# Mutating a nanobody against repressor protein CI

The target is repressor protein CI from unclassified Caudoviricetes, possibly a single domain of it.

Target sequence: MAKTELPNEIKTTGDRIRVARVNAGMSQIALAKAAGTSQDRISSIETGRNVPTVAVLSRIADALGVQISNLI

Starting nanobody, numbered sequentially along the chain: QVQLQESGGGLVQAGGSLRLSCAASGTTVSIHTMGWYRQAPGKERELVAGITRRGSTFYADSVKGRFTISRDNAKNTVYLQMNSLKPEDTAVYYCAVIGGGRGSVLDVRLYWGQGTQVTVSS

Predicted complex (target, then binder):
Amino acid sequence: MAKTELPNEIKTTGDRIRVARVNAGMSQIALAKAAGTSQDRISSIETGRNVPTVAVLSRIADALGVQISNLI
Amino acid sequence: QVQLQESGGGLVQAGGSLRLSCAASGTTVSIHTMGWYRQAPGKERELVAGITRRGSTFYADSVKGRFTISRDNAKNTVYLQMNSLKPEDTAVYYCAVIGGGRGSVLDVRLYWGQGTQVTVSS
């Protein structure tokens, strides 16, 4: 369901994570495992309900093959 | 141009082992997050294992403890050691560059090769 997961606009760190994740062909579960966190945490981060720590954001960036600066 | 060539697939009995190789050219595997994906007939492609540029590894639950991703930077090659194979592991396996290099999140993509068939008989 890649198209239905993409945000209409890319405004937030969460939006950027979701776009990068979908483009990488990863589920939220897969990204969570790569970043050492839970699917619920990834979902919250993508929707903007939680702000990731620098450590979590760094692991997310590594898993997605992007720089942390591309997510903020 | 980036090229990825998978090898090492084949037919194996359940409980057996295979080692897949992914030789890269046109890029250096150590600067990317590299992944192995698989696609079984009638199913969506799924991430099986990944290794970040810093060497951290991650796995799908379905293969954790049985599969090990690694890389040999001198040979510019990524490996997937597959042990305790099950018929459910039957799929075409693809090596991939995650992120497609460096840049914005809009540039994130998968570069992947032609794949190598793994068939596990019961």
């Amino acid at each position: 369901m890649a198209k239905t997961e993409l945000p209409n606009e890319i405004k937030t760190t969460g939006d950027r994570i979701r776009v990068a994740r979908v483009n990488a062909g990863m589920s939220q579960i897969a990204l969570a495992k790569a970043a050492g966190t839970s699917q619920d945490r990834i979902s919250s981060i993508e929707t903007g309900r939680n702000v990731p720590t620098v450590a979590v954001l760094s692991r997310i960036a590594d898993a997605l093959g992007v720089q942390i600066s591309n997510l903020i | 141009q980036v090229q990825l060539q998978e090898s090492g697939g084949g037919l194996v009995q359940a409980g057996g082992s295979l080692r897949l190789s992914c030789a890269a050219s046109g890029t250096t595997v150590s600067i990317h997050t590299m992944g192995w994906y698989r696609q079984a007939p009638g199913k969506e492609r799924e991430l099986v294992a990944g290794i970040t540029r810093r060497g951290s590894t991650f796995y799908a639950d379905s293969v954790k403890g049985r599969f090990t991703i690694s890389r040999d930077n001198a040979k510019n090659t990524v490996y997937l050691q597959m042990n305790s194979l099950k018929p459910e592991d039957t799929a075409v396996y693809y090596c991939a560059v995650i992120g497609g290099g460096r840049g914005s999140v809009l540039d994130v993509r998968l570069y992947w090769g032609q794949g190598t068939q793994v068939t596990v008989s019961s």

All structures and changes in binding described here are computed predictions, not measurements.

## Round 1

The binder takes three mutations: Arg53 to Tyr in CDR2, and Ile98 to Leu and Arg109 to Lys in CDR3. Arg53 forms a salt bridge with target Asp62, Ile98 rests against target Met26 and Leu64, and Arg109 grazes target Asn23.

The variant ranks level with the starting design, which remains the baseline, the best design so far. Tyr53 hydrogen-bonds to Asp62, Leu98 trades Met26 for target Ala24, and Lys109 still grazes Asn23. Each replacement seems to preserve enough of the old role.

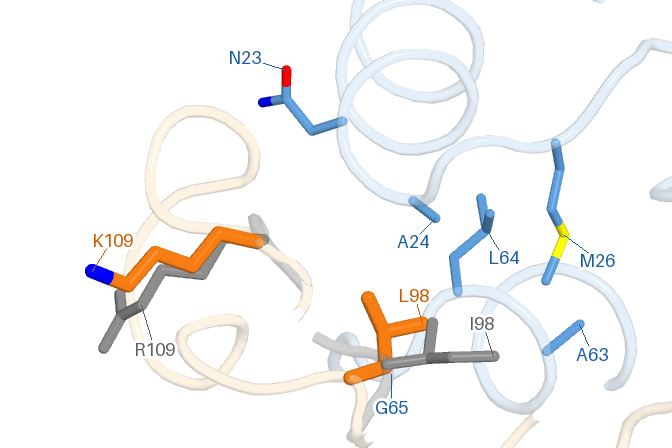
Ile98 to Leu and Arg109 to Lys near target Asn23, Ala24, Met26 and Leu64, with old side chains gray, new ones orange and target residues blue. The close-ups each come from a single predicted structure, whose polar contacts are dashed; a bond that most other predictions lack is treated as absent in the text.

## Round 2

Binder Ser104, in CDR3, changes to Asn. The serine has no lasting contact with the target.

The variant scores alongside the baseline and is dropped. Asparagine finds no partner either.

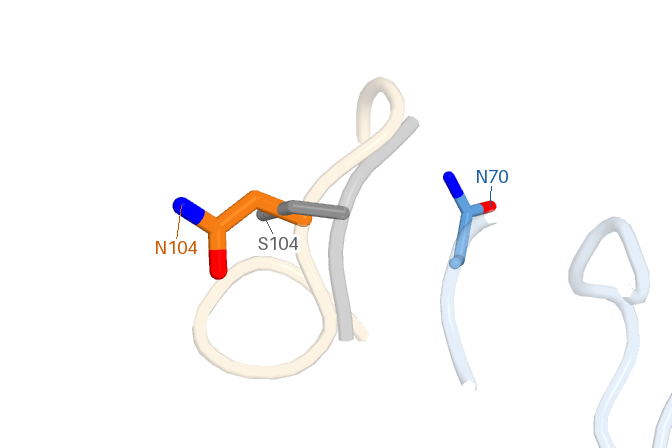
Ser104 to Asn, with target Asn70.

## Round 3

In CDR3, binder Gly99 to Lys adds a long, charged side chain where glycine skims target Leu64 and Gly65.

The ranking is essentially unchanged, so the baseline stays. Lysine forms no consistent contact, and small gains and losses elsewhere may cancel.

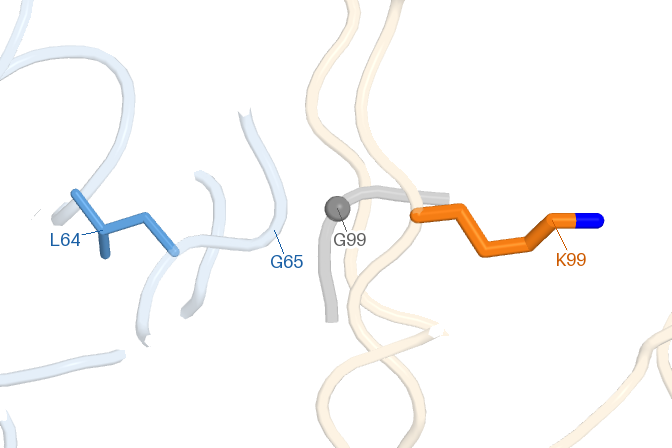
Gly99 to Lys, with target Leu64 and Gly65.

## Round 4

The binder mutations are Ser56 to Ile and Tyr59 to Pro in CDR2, and Gly103 to Arg in CDR3. Ser56 has no regular partner, Tyr59 brushes target Lys33, and Gly103 brushes target Asn70.

This variant outperforms the baseline in silico and replaces it, so all three mutations carry forward. Ile56 lies against target Ala34, while the backbones of Pro59 and Arg103 hydrogen-bond to Lys33 and Asn70, respectively. Binder Phe58 also reaches target Ala30. Added nonpolar contact and better-placed backbone probably help, though no mutation can be credited individually.

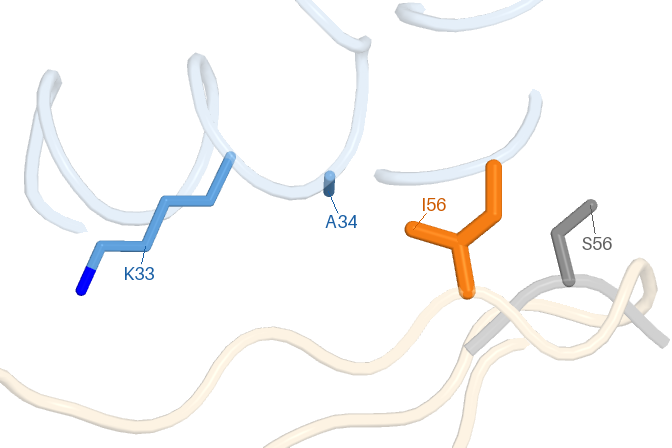
Ser56 to Ile, with target Lys33 and Ala34.

## Round 5

Binder Gly99, still lightly touching target Leu64 and Gly65, changes to Asn.

The variant ranks worse and is discarded. Asn99 has no stable partner, and binder Thr33 and Thr52 actually gain hydrogen bonds, so the contacts do not explain the decline.

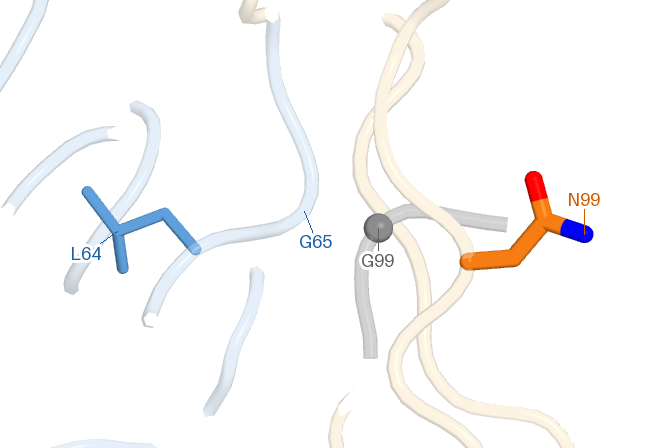
Gly99 to Asn, with target Leu64 and Gly65.

## Round 6

The binder receives Thr33 to Asp in CDR1, Phe58 to Trp in CDR2 and Val108 to Trp in CDR3. Thr33 hydrogen-bonds to the backbone of target Asp62 and touches Ala63. Phe58 covers target Met26, Ala30, Lys33 and Ala34, and Val108 meets target Ala20 and Asn23.

The variant scores far below the baseline and is rejected. No reliable binding arrangement is predicted. Two tryptophans may crowd the helical surface, and the new aspartate may repel Asp62, but these effects cannot be separated.

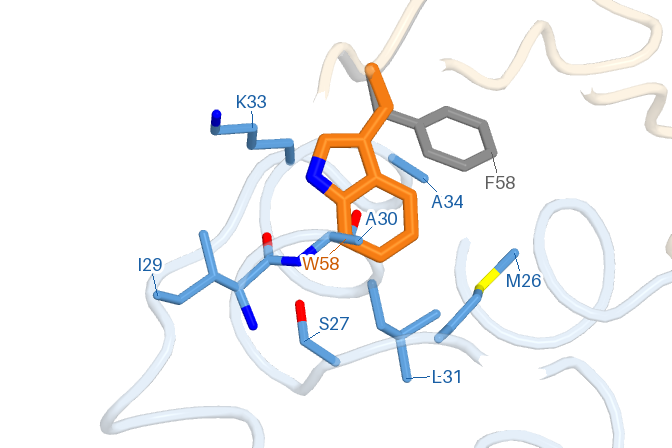
Phe58 to Trp, with the variant laid onto the earlier design's pose beside target Met26, Ala30, Lys33 and Ala34.

## Round 7

Binder Arg53, which leans on target Asp62 and forms a salt bridge with it, changes to Lys.

The two designs rank about equally, and arginine stays. Lysine keeps both interactions, suggesting that either long, positive side chain suits this acidic spot.

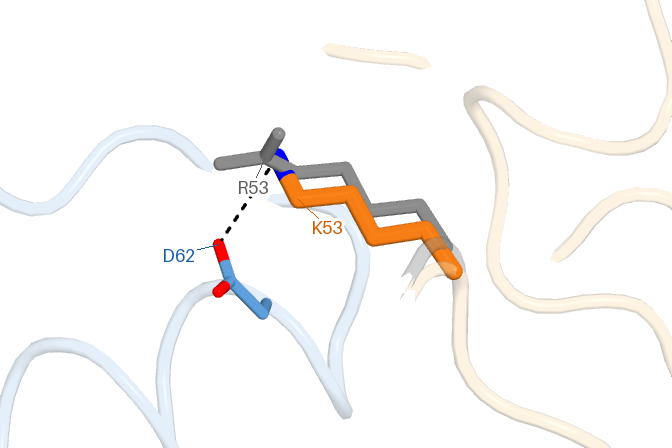
Arg53 to Lys, with target Asp62.

## Round 8

Here the binder changes are Ile56 to Glu, Arg103 to Pro and, also in CDR3, Leu106 to Lys. Their respective target contacts are Ala34, Asn70 through a backbone hydrogen bond, and Ile10.

The combination underperforms in silico and is set aside. Glu56 only grazes Ala34 and Pro103 loses the hydrogen bond, although Lys106 still meets Ile10. Glutamate is a poor match for alanine's methyl group, and proline has no backbone NH to donate, so either could contribute.

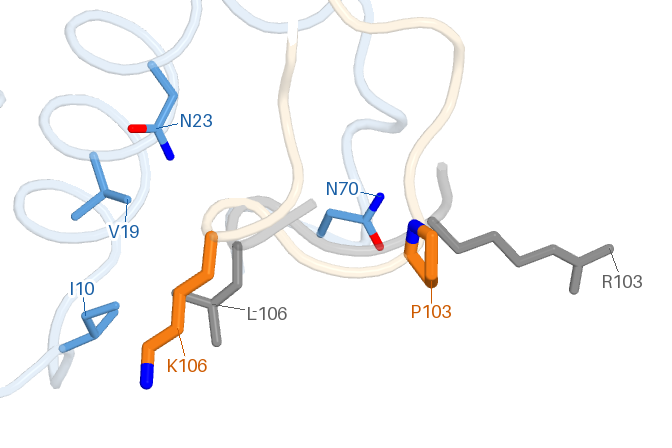
Leu106 to Lys and Arg103 to Pro, with target Ile10, Val19, Asn23 and Asn70.

## Round 9

The binder takes Thr33 to Phe, Arg54 to Ser in CDR2 and Leu110 to Ser in CDR3. Thr33 engages target Ala63 and the Asp62 backbone. Arg54 hydrogen-bonds to target Ser58 and pairs with Asp62's charge, while Leu110 touches target Ala24.

The variant ranks much worse, leaving the baseline in place. Phe33 contacts target Met26 and Ala63 but cannot make threonine's hydrogen bond. Ser54 replaces the salt bridge with hydrogen bonds to Asp62, and Ser110 still reaches Ala24. Binder Tyr37, Ile56 and Phe58 each lose a contact, possibly because the bulky ring at 33 disturbs the fit.

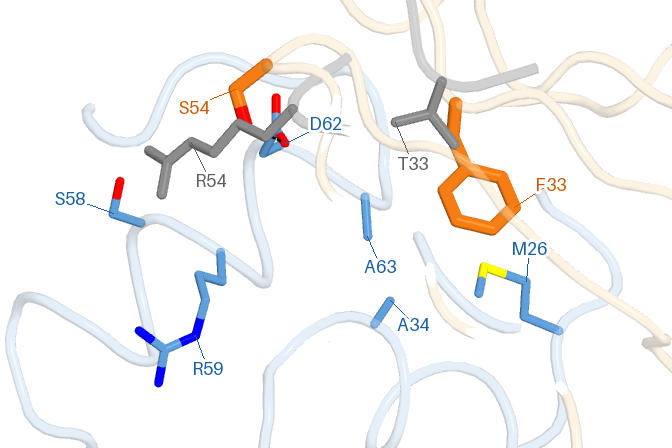
Thr33 to Phe and Arg54 to Ser, with target Met26, Ser58, Asp62 and Ala63.

## Round 10

The binder mutations are Arg53 to Asn, Gly99 to Leu and Val108 to His. Arg53 bridges to target Asp62, Gly99 skims target Leu64 and Gly65, and Val108 rests against target Ala20 and Asn23.

The result scores below the baseline and is not kept. Asn53 touches Asp62 without a salt bridge, and Leu99 merely brushes Gly65. His108 moves to target Ala24 and Val66 and hydrogen-bonds to the Leu64 backbone, while binder Ile98 loses its contacts. The new interactions apparently fail to repay those lost.

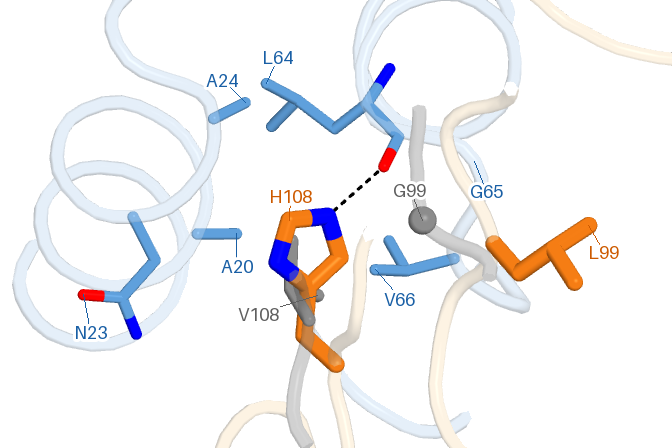
Val108 to His and Gly99 to Leu, with target Ala20, Asn23, Ala24, Leu64, Gly65 and Val66.

## Round 11

Binder Ile98 to Val removes one carbon from a side chain that lies against target Met26 and Leu64.

The variant scores far above the baseline and becomes the new one. Val98 contacts target Ala24 instead. Binder Thr33 now hydrogen-bonds to the backbone of target Ala63, and the backbone of binder Arg102 gains hydrogen bonds to target Gln67 and Asn70. Leu98 also reached Ala24 in round 1 without a net gain, so valine's smaller size may be what lets CDR3 settle against the target.

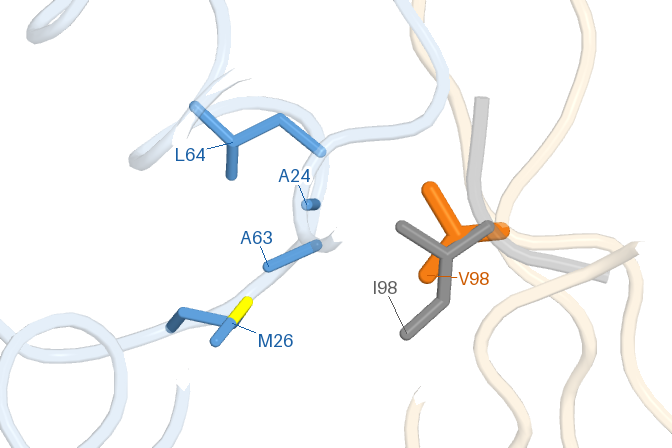
Ile98 to Val, with target Ala24, Met26, Ala63 and Leu64.

## Round 12

The binder receives Thr33 to Arg, Phe58 to Ser and Arg109 to Pro. Thr33 bonds to the target's Ala63 backbone, Phe58 spans target Met26, Ala30, Lys33 and Ala34, and Arg109 lightly touches target Asn23.

The variant underperforms by a wide margin in silico and is dropped. Its placement on the target is too uncertain to read contacts from. Crowding at 33, losing the ring at 58 and constraining the backbone at 109 are all plausible causes.

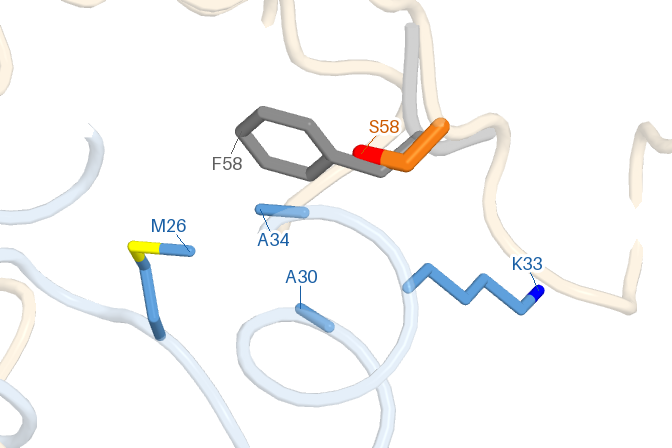
Phe58 to Ser, with the variant laid onto the earlier design's pose beside target Met26, Ala30, Lys33 and Ala34.

## Round 13

Binder Arg109, whose only target contact is a slight one with Asn23, changes to Ser.

This mutation ranks far worse, so arginine stays. Ser109 has no lasting partner, and three other binder contacts disappear: Pro59 with target Lys33, Val98 with target Ala24 and Arg102 with target Gln67. Arginine may support the binding arrangement indirectly. Lysine was tolerated in round 1's combination, hinting that length or positive charge matters.

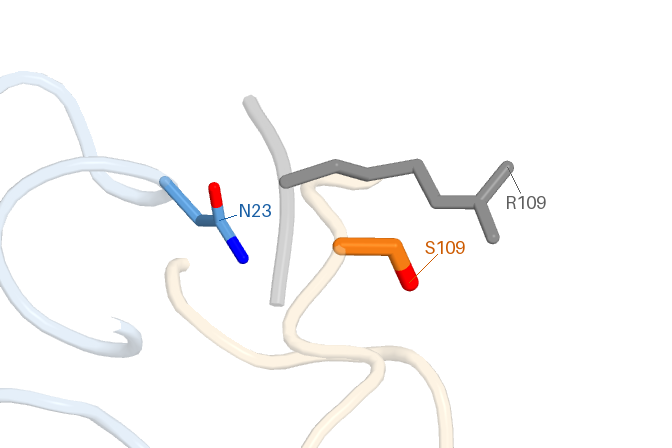
Arg109 to Ser, with target Asn23.

## Round 14

Binder Arg54 changes to Met. The arginine hydrogen-bonds to target Ser58 and lies along target Asp62, forming a salt bridge.

The variant scores about even with the baseline, which stands. Methionine loses both polar interactions but still touches Asp62. This salt bridge appears dispensable, perhaps because binder Arg53 is available to pair with the same aspartate.

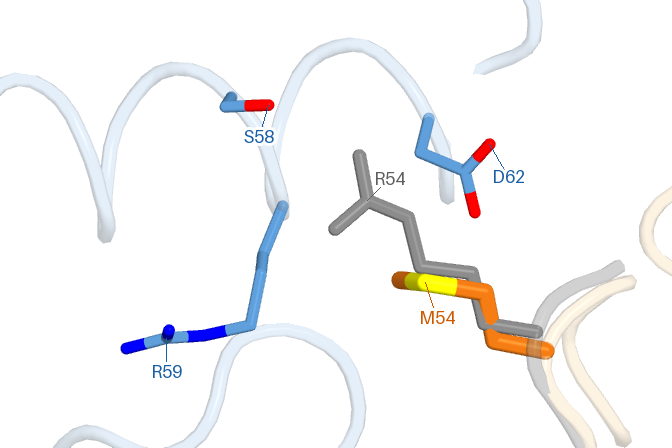
Arg54 to Met, with target Ser58, Arg59 and Asp62.

## Round 15

Binder Thr33, hydrogen-bonded to the backbone of target Ala63, changes to Ile.

The variant falls far below the baseline in the ranking and is rejected. Isoleucine touches Ala63 but has no hydroxyl to bond with it, and binder Thr52, Arg54 and Ile56 each lose a contact. The site probably needs a small hydrogen-bond donor, which also fits the results with Asp, Phe and Arg here.

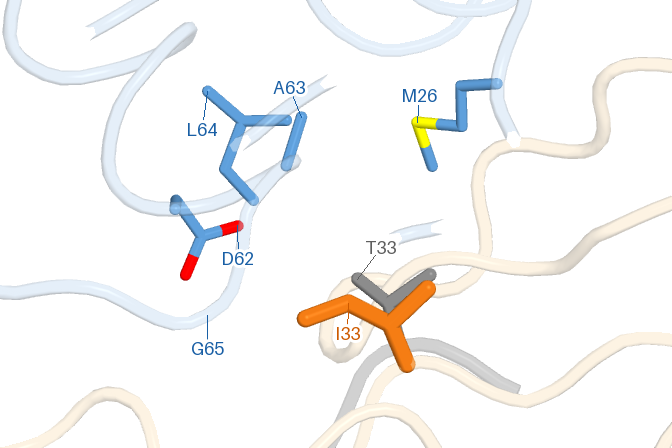
Thr33 to Ile, with target Met26, Asp62, Ala63 and Leu64.

## Round 16

Binder Leu106 changes to Ser. Its side chain meets target Ile10, and its backbone hydrogen-bonds to target Asn23.

In silico the variant matches the baseline, and leucine is retained. Serine gives up Ile10 but keeps the backbone bond, while binder Val105 adds its own to Asn23. The Ile10 contact seems to contribute little.

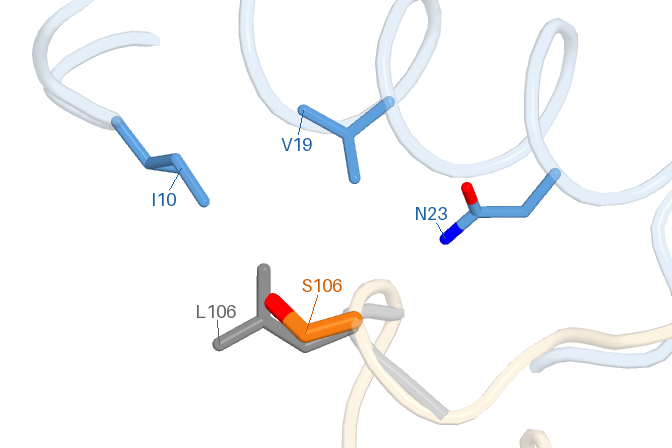
Leu106 to Ser, with target Ile10, Val19 and Asn23.

## Round 17

Three binder CDR3 residues change: Gly101 to Gln, Val105 to Met and Leu110 to Gln. Gly101 skims target Gly65, Val66, Gln67 and Asn70. Val105 nestles among target Arg16, Ala20, Val66 and Asn70, and Leu110 touches target Ala24.

The variant ranks worse and is discarded. The binder shifts, and none of the new residues holds a contact. Longer side chains at 101 and 105 may not fit so close to the target, though no mutation is tested alone.

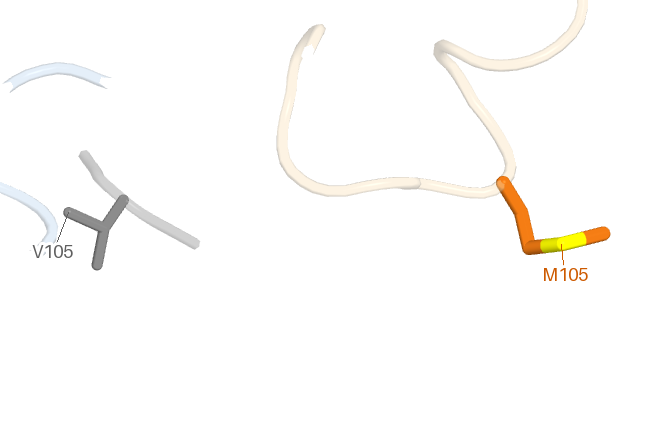
Val105 to Met, with the old binder laid onto the new pose and no target residue close enough to draw.

## Round 18

The binder takes Ile56 to Val, Arg109 to Gln and Leu110 to Val. The original residues touch target Ala34, Asn23 (faintly) and Ala24, respectively.

The combination scores below the baseline and is not carried forward. Val56 scarcely reaches Ala34, while Gln109 and Val110 keep their predecessors' contacts. Binder Tyr37 moves its hydrogen bond from the backbone of target Ala24 to that of Gly25. Shorter reach at 56 or lost charge at 109 could be responsible.

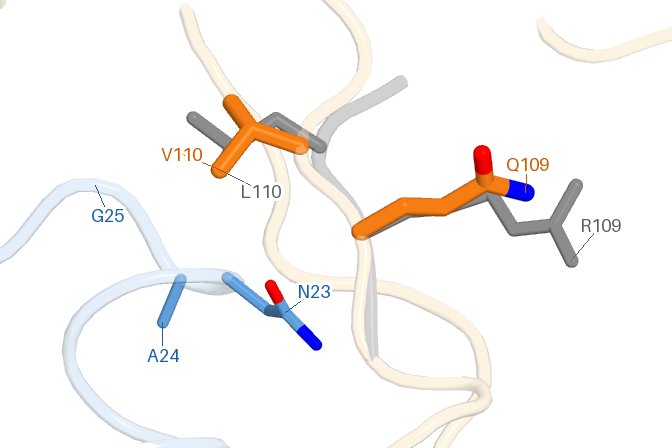
Leu110 to Val and Arg109 to Gln, with target Asn23, Ala24 and Gly25.

## Round 19

Binder Ser104, now brushing target Asn70, changes to Arg.

The ranking hardly moves, and the baseline stays. Arginine also only brushes Asn70. As with asparagine earlier, the side chain here seems to matter little.

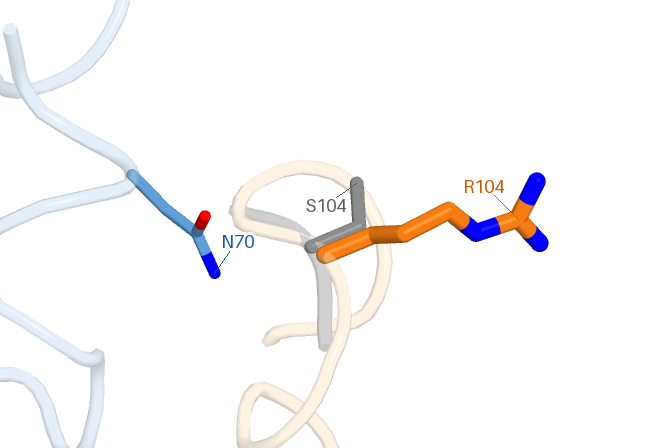
Ser104 to Arg, with target Asn70.

## What the target wants from a binder

The best design is the round 11 variant, carrying Ser56 to Ile, Tyr59 to Pro, Ile98 to Val and Gly103 to Arg. It ranks far better than the start, and its interface is predicted with confidence.

Final sequence: QVQLQESGGGLVQAGGSLRLSCAASGTTVSIHTMGWYRQAPGKERELVAGITRRGITFPADSVKGRFTISRDNAKNTVYLQMNSLKPEDTAVYYCAVVGGGRRSVLDVRLYWGQGTQVTVSS

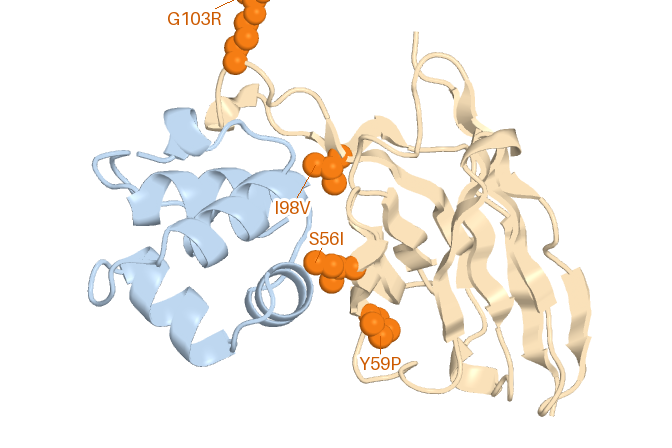
The final complex, with the target pale blue, the binder pale orange and side chains that differ from the start as orange spheres.

The predictions favor compact side chains close to the target and hydrogen bonds involving backbone. Single mutations give the clearest evidence: the binder does best with Thr33 bonding to the target's Ala63 backbone, a small nonpolar Val98 against target Ala24, and Arg109 despite its slight direct contact.

Combined mutations give weaker support for binder Ile56 and Phe58 on the patch around target Ala34, and for Val105 and Val108 near target Ala20. The favored model also uses the backbone of binder Pro59 to hold target Lys33, and those of Arg102 and Arg103 to hold target Asn70. Binder Arg53 and Arg54 face target Asp62, though Lys at 53 or Met at 54 is tolerated. Binder positions 104 and 106 also accept change.

The predictions argue against bulk or a lost hydroxyl at binder position 33, a short or uncharged residue at 109, and probably larger side chains at 105 and 108. Adding a side chain at binder position 99 brings no predicted gain in any variant tried.